# A nanobody against an AraC-type DNA-binding domain

The target is an AraC-type DNA-binding domain-containing protein from an unclassified Pantoea.

Target sequence: MVDSQKIIEGLTDWINLRLSEPLTIDKIAHRSGYTKWHLQRMFRRVKGTTLIAYIRNQRLEKAYAELLQTADSLSTVAQRNGFNSPESFSRAFTQRFILTPTEFRRIHNSAD

Starting nanobody: EVQLVESGGGLVQAGGSLRLSCVASGIPFDGGANAWYRQPPGNERDWVATILPSFEVYADSVKGRFTVSRDNAKNTLYLQMNSLEPEDTATYYCWDMRRRIWGQGTLVTVSS

Predicted complex (target, then binder):
């Protein structure tokens, strides 16, 4: 378990530097040196979530930052973060953050 | 009822440091997005920093000088401000995205 924690921490560090790239379980397993099955079980045990759910959550947080730091369209932000459509992005973002991406940007840009 | 109360503002000389706190009452911080914004005198409210479960994001004007952190056990959001400049003079506001609430603000004045 201690060794598993170090392995998963190193893997998440590697993943978080590459969130804009295609990240398949095959690529991640190859990097880790474990089979896909063993990696996914070890990841769930250490992080309490699936590898796929972890990557999706990290991408949503990255999209949050992109909405604050850029004027890129919602379509561009969605594509960069691996969402199939602006609609699927908006639903996932709103479920995670309660505000729609559009409303969030409006609040960020508001003056009172 | 949920409230956010900022504290730690005051008068400081340029080059100095200040640590702001924001305490949540009622329902604790839940690991979502919490942020600091600021409103310079006579100007619009600007985003400063956001803390997310996986990382922190900073406005370009404060990168390397400000650090956002969160202590969920104490229900407290922090902003450590170093190398303060007169342009950092503003009322600083704590924000909870999920609950859509703002604090009352704490005034920071940086003298030259």
């Amino acid at each position: 378990m201690v060794d598993s924690q170090k392995i998963i921490e190193g893997l998440t560090d590697w993943i978080n530097l590459r969130l804009s790239e295609p990240l398949t379980i095959d690529k991640i397993a190859h990097r880790s040196g474990y089979t896909k099955w063993h990696l996914q079980r070890m990841f769930r045990r250490v992080k309490g979530t699936t590898l796929i759910a972890y990557i999706r959550n990290q991408r949503l947080e990255k999209a949050y930052a992109e909405l604050l730091q850029t004027a890129d369209s919602l379509s561009t932000v969605a594509q960069r973060n691996g969402f199939n459509s602006p609609e699927s992005f908006s639903r996932a973002f709103t479920q995670r953050f309660i505000l729609t991406p559009t409303e969030f940007r409006r609040i960020h840009n508001s003056a009172d | 009822e949920v409230q956010l109360v900022e504290s730690g503002g005051g008068l400081v000389q340029a080059g100095g440091s200040l640590r702001l706190s924001c305490v949540a009452s009622g329902i604790p911080f839940d690991g979502g997005a919490n942020a600091w914004y600021r409103q310079p005198p006579g100007n619009e409210r600007d985003w400063v920093a956001t803390i997310l479960p996986s990382f922190e994001v900073y406005a370009d004007s404060v990168k390397g000088r400000f650090t956002v952190s969160r202590d969920n056990a104490k229900n407290t959001l922090y902003l450590q401000m170093n190398s303060l400049e007169p342009e950092d003079t503003a009322t600083y506001y704590c924000w909870d995205m999920r609950r859509r609430i703002w604090g009352q603000g704490t005034l920071v004045t940086v003298s030259s």

Residues are numbered sequentially along each chain, without an antibody numbering scheme. Every structure and binding effect described here is computed rather than measured.

The site is a largely helical surface. One helix presents target E61, Y64, A65, L68 and Q69, and beside it lies a hydrophobic patch of target F97, I98, L99, F104 and I107. At the start, the nanobody's CDR2 loop and framework residue W47 lie mainly along the helix, while CDR3 covers the patch. Each mutant is made from, and compared with, the best design so far, called the parent.

## 1. V57P

V57, in CDR2, rests against target A65 and Q69. What V57P does, in the prediction, is leave binding about as it was, and the parent stays. Proline keeps the contact with target A65 but loses Q69, while binder P53 and F55 let go of target E61, and F55 of target K62 as well. These contacts may matter little, or a stiffer backbone may offset their loss.

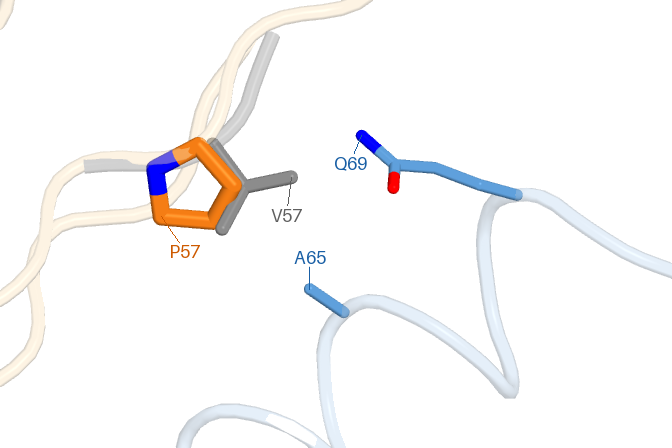
V57P beside target A65 and Q69, with the old side chain gray, the new one orange and target residues blue. In every panel, a dashed line is a polar contact in that particular model; a bond that most other predictions lack is treated as absent in the text.

## 2. G32P + S54P + R100T

G32 in CDR1 grazes target R96, S54 in CDR2 hydrogen-bonds to target Q58 and E61, and R100 in CDR3 leans on target L99. The mutant's predicted interaction is far weaker than the parent's, and it is dropped. No reliable binding arrangement emerges. Proline lacks both serine's hydroxyl and its backbone NH, so lost hydrogen bonds are plausible, but any of the three mutations could contribute.

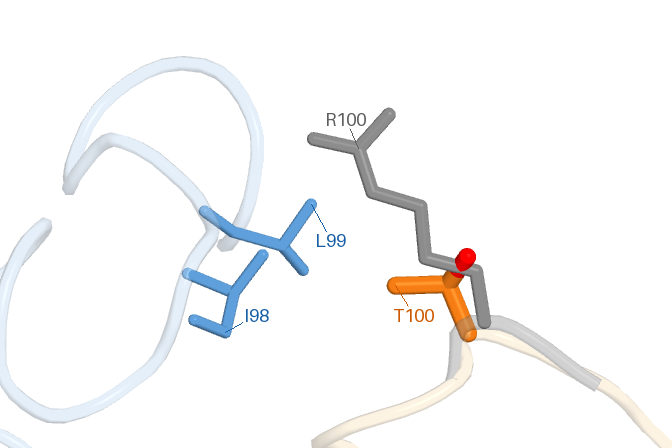
R100T overlaid on the parent's pose, near target I98 and L99.

## 3. G32D

G32, having no side chain, only brushes target R96. If you make G32D, predicted binding goes up, and this mutant becomes the parent. The aspartate forms a salt bridge with target R96. Binder T50 moves from target Y64 to L68, while binder L52 and M97 lose touch with target F97 and F104, respectively. The new charge pair probably outweighs the lost packing.

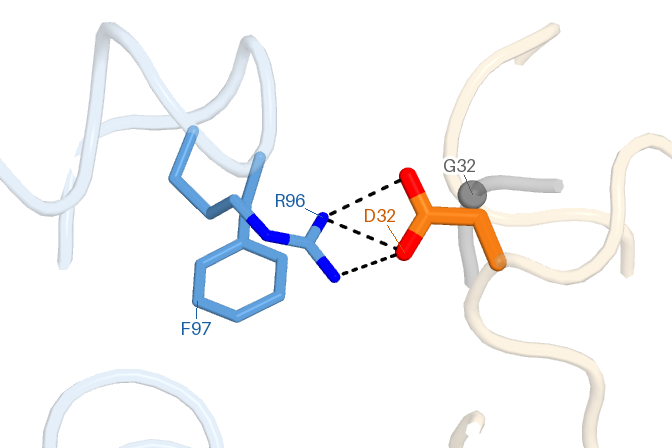
G32D with target R96 and F97.

## 4. L52W + V57P + M97I

In CDR2, L52 touches target E61 and Y64, and V57 touches target A65 and Q69. In CDR3, M97 meets target Y64, F97 and L99. Introducing the three mutations raises predicted binding, and all are carried forward.

The nanobody settles into a shifted position. W52 spreads over target Y64, F97, I98 and F104, P57 meets target Y64, and I97 sits against target I98, L99 and F104. In the framework, Y37 gains target I107, and W47 exchanges target H108 for Y64 and A65. Binder A33 and T50 give up target Y64 and L68, respectively. The broad indole and branched isoleucine plausibly suit the hydrophobic patch, although no single mutation can be credited.

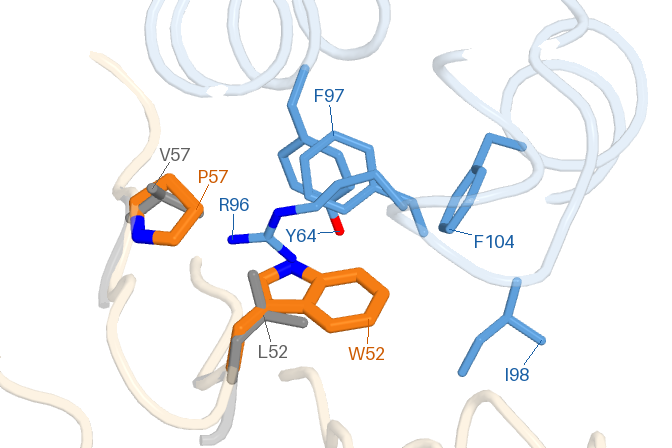
L52W + V57P with target Y64, F97, I98 and F104, the old binder overlaid on the new pose.

## 5. F55M + Y58F + I97F

In CDR2, F55 now lies against target E61, Y64 and F97, and Y58 skims target Q69. Binder I97 contacts target I98, L99 and F104. Under these mutations, predicted binding is much worse, so the parent is kept. The mutant cannot be placed with confidence. Removing the ring at binder position 55 or crowding one into position 97 could each spoil the fit.

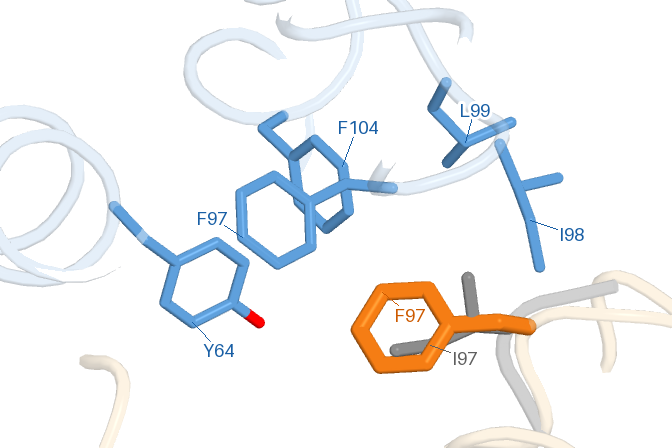
I97F overlaid on the parent's pose, among target Y64, F97, I98, L99 and F104.

## 6. D30S + P53G + A59V

D30 in CDR1 and P53 in CDR2 have no lasting target contact, while A59 in CDR2 just reaches target Q69. What this combination does is boost predicted binding, making it the new parent. Valine sits more firmly against target Q69, S30 and G53 still lack steady contacts, and W52 loses target Y64. Valine's larger surface may help, but so may altered charge or loop flexibility from the other two mutations.

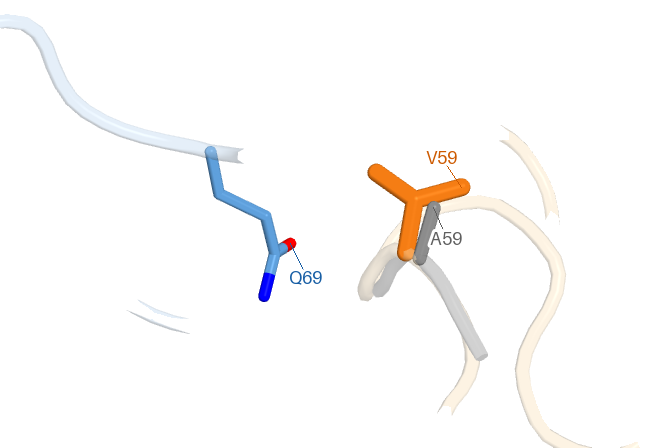
A59V beside target Q69.

## 7. F55Y

The ring of F55 nestles against target E61, Y64 and F97. The mutant's predicted interaction loses a great deal of strength, and phenylalanine stays. One added hydroxyl is enough to leave the complex without a dependable model. A likely reading is that the ring fits closely, leaving a polar tip without room or a suitable hydrogen-bond partner.

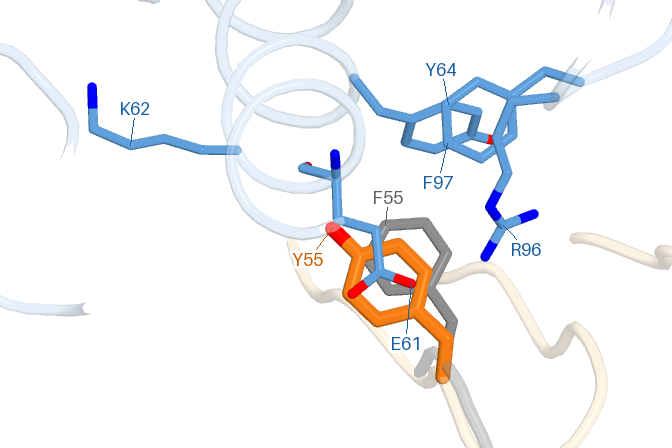
F55Y overlaid on the parent's pose, near target E61, Y64 and F97.

## 8. F55E + R98W + R100T

F55 contacts target E61, Y64 and F97, while CDR3's R98 and R100 lie on target I98 and L99, respectively. If you make these mutations, predicted binding falls steeply, and none is kept. No convincing pose is found. Glutamate would replace an aromatic surface with a negative charge near target E61, and losing both arginines may add to the cost.

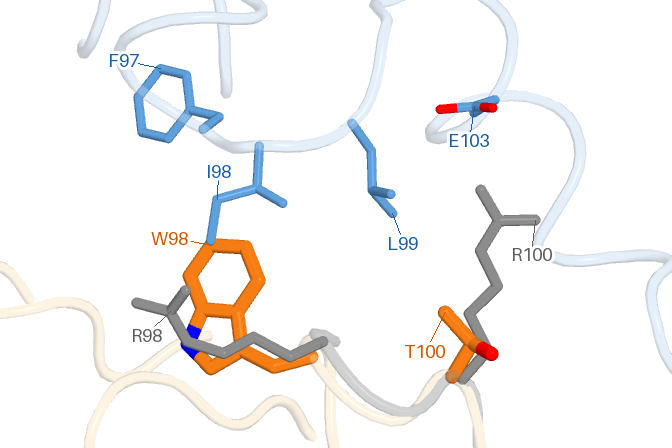
R98W + R100T overlaid on the parent's pose, near target I98, L99 and E103.

## 9. W52V + F55N + V59Q

W52 covers target F97 and I98, F55 meets target E61, Y64 and F97, and V59 touches target Q69. Introducing these mutations greatly lowers predicted binding, so the parent stands.

The nanobody shifts, placing V52 against target E61, Y64 and F97 and N55 against target A65, with Q59 disengaged. Binder D32 recovers its salt bridge to target R96, which the parent no longer holds. Binder Y37 gains a hydrogen bond to target H108, but T50 loses one to target Y64, and W47 leaves target Y64 and A65. The new polar contacts apparently cannot replace the lost packing.

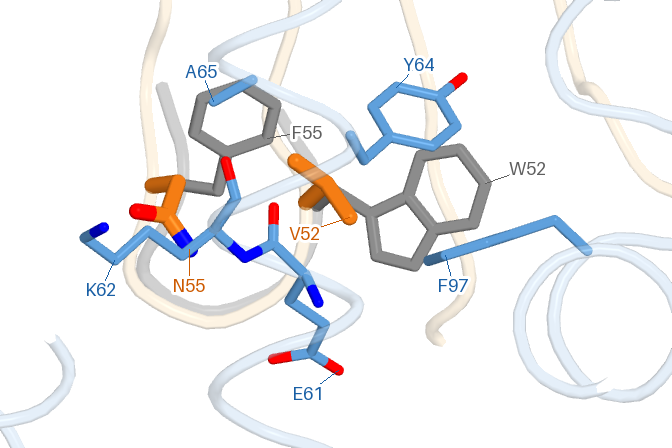
W52V + F55N with target E61, Y64, A65 and F97, the old binder overlaid on the new pose.

## 10. T50F

T50, in CDR2, both touches and hydrogen-bonds to target Y64. Under T50F, predicted binding is far worse, and threonine is retained. The mutant has no well-defined placement. Phenylalanine removes the hydroxyl and adds considerable bulk, and either change could disrupt the pairing with the tyrosine.

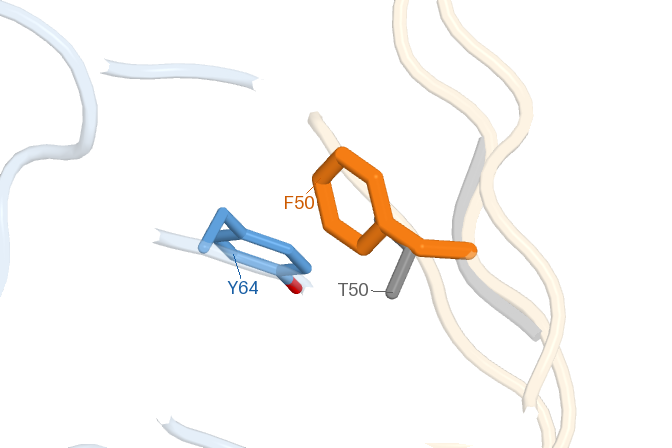
T50F overlaid on the parent's pose, beside target Y64.

## 11. T50M + F55R + R100N

T50 and F55 both engage target Y64, F55 also meets target E61 and F97, and R100 rests on target L99. What these mutations do is sharply reduce predicted binding, and they are discarded. No trustworthy complex results. Arginine at position 55 could in principle pair with target E61, but any such benefit seems too small to offset the disturbed packing.

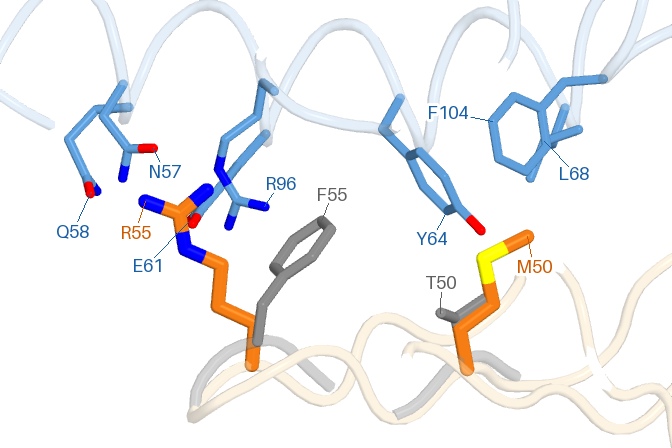
T50M + F55R overlaid on the parent's pose, near target E61, Y64, L68 and R96.

## 12. T50Y + W52N + W95I

T50 hydrogen-bonds to target Y64, W52 covers target F97 and I98, and CDR3's W95 spans target L99, F104 and I107. The mutant's computed interaction is much weaker, and the parent remains. Its position on the target is unresolved. Removing two tryptophans probably uncovers the hydrophobic patch, while tyrosine may repeat the difficulty of T50F.

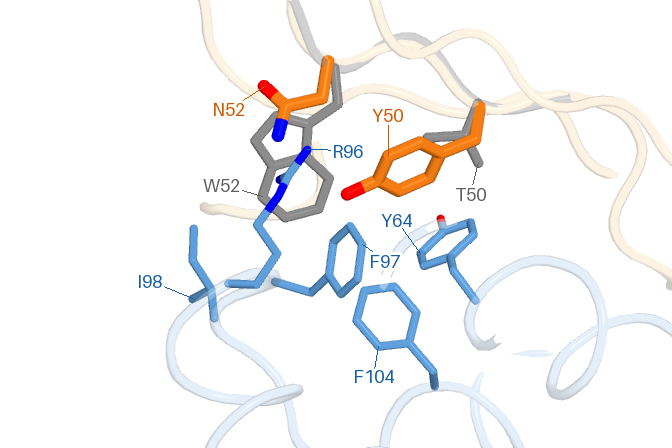
T50Y + W52N overlaid on the parent's pose, near target Y64, F97 and I98.

## 13. T50R + W52F + F55L

These three CDR2 residues together contact target E61, Y64, F97 and I98. If you make the mutations, predicted binding drops a long way, and none carries forward. No credible arrangement appears. W52F and F55L preserve hydrophobic character but shrink the side chains, while T50R puts a long, charged chain where a short one fitted. Their effects cannot be separated.

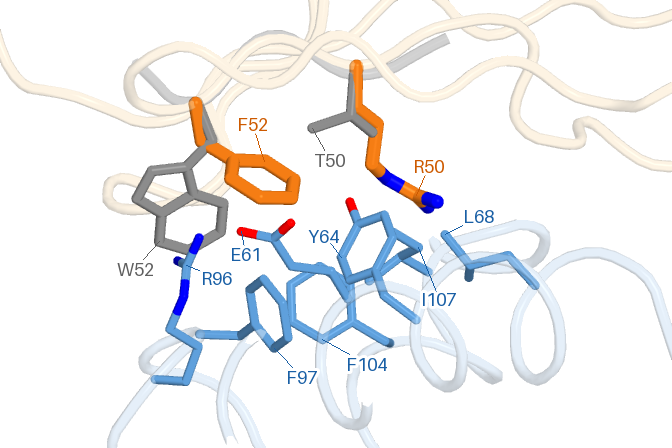
T50R + W52F overlaid on the parent's pose, near target Y64, L68, F97 and F104.

## 14. F55Y + V59W + R98E

F55 sits against target E61, Y64 and F97, V59 against target Q69, and R98 against target I98. Introducing this set lowers predicted binding severely, leaving the parent in place. The bound geometry is uncertain. F55Y alone causes a large predicted loss, so little can be inferred about its companions.

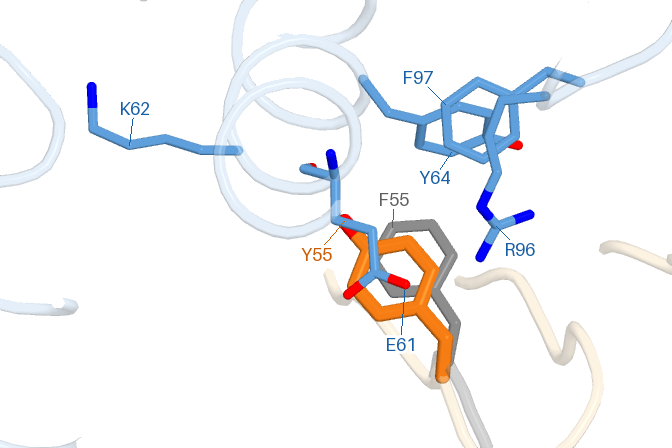
F55Y overlaid on the parent's pose, among target E61, K62, Y64, R96 and F97.

## 15. Y58F + V59L + R100I

Y58 lightly touches target Q69, V59 contacts it more fully, and R100 lies along target L99. Under these mutations, predicted binding is much poorer, and the parent is unchanged. There is no reliable pose whose contacts could explain this. The first two changes are conservative, which casts suspicion on the lost charge at position 100 without proving it responsible.

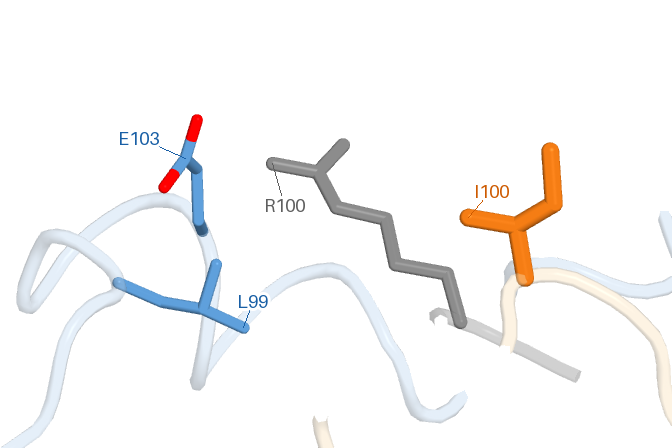
R100I overlaid on the parent's pose, near target L99 and E103.

## 16. R100K

R100 leans on target L99. What R100K does is leave predicted binding roughly unchanged, so the parent keeps its arginine. Lysine trades the leucine contact for a salt bridge with target E103. The two may be of similar value, since salt bridges exposed to water often add little.

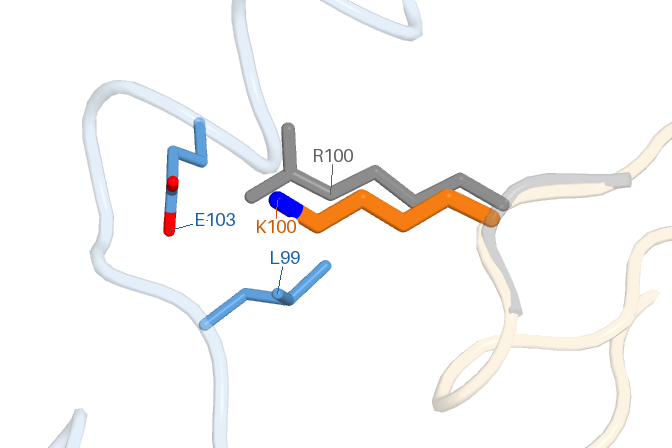
R100K with target L99 and E103.

## 17. R100Y

The residue replaced is again R100, in contact with target L99. The mutant's predicted interaction is far weaker than the parent's, and it is set aside. No secure placement is obtained. Given that lysine is tolerated, the position seems to favor a flexible, positive side chain over a rigid, neutral ring, perhaps because target E103 is nearby.

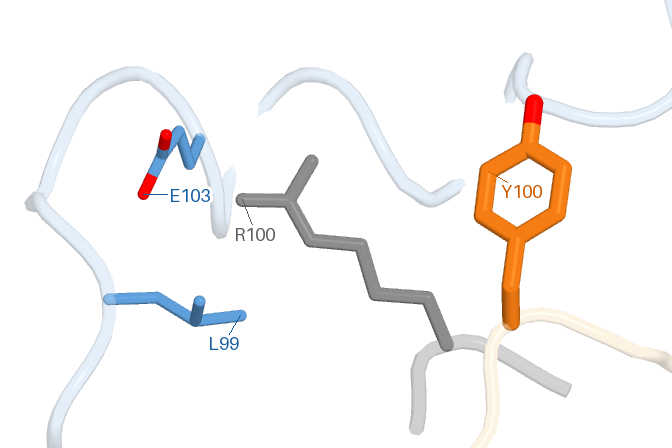
R100Y overlaid on the parent's pose, near target L99 and E103.

## What the target asks of a binder

The best design is mutant 6, which carries D30S + G32D + L52W + P53G + V57P + A59V + M97I. It is predicted to bind far better than the starting nanobody, with a confidently modelled interface.

Final sequence: EVQLVESGGGLVQAGGSLRLSCVASGIPFSGDANAWYRQPPGNERDWVATIWGSFEPYVDSVKGRFTVSRDNAKNTLYLQMNSLEPEDTATYYCWDIRRRIWGQGTLVTVSS

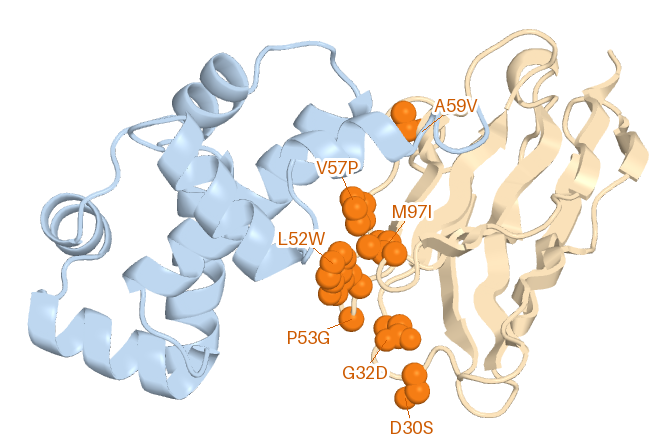
The final complex, with the target pale blue, the binder pale orange and side chains that differ from the start as orange spheres.

The predictions favor a close fit around target Y64, supplied by binder W47, T50, F55 and P57. Single mutants give the firmest evidence here: position 50 prefers small, hydrogen-bonding threonine to phenylalanine, and position 55 prefers phenylalanine even to tyrosine.

Over the target's hydrophobic patch, the favored design places W52, W95 and I97, supported by Y37, R98 and W102, while V59 meets target Q69. These residues are not tested individually, so their roles are less certain. Aspartate at binder position 32 improves predicted binding in the early pose, although its salt bridge to target R96 is absent from the final interface. Binder position 100 accepts either arginine or lysine.

The predictions argue against bulk at position 50, polar groups at position 55, smaller replacements for the interface tryptophans, and neutral residues at position 100.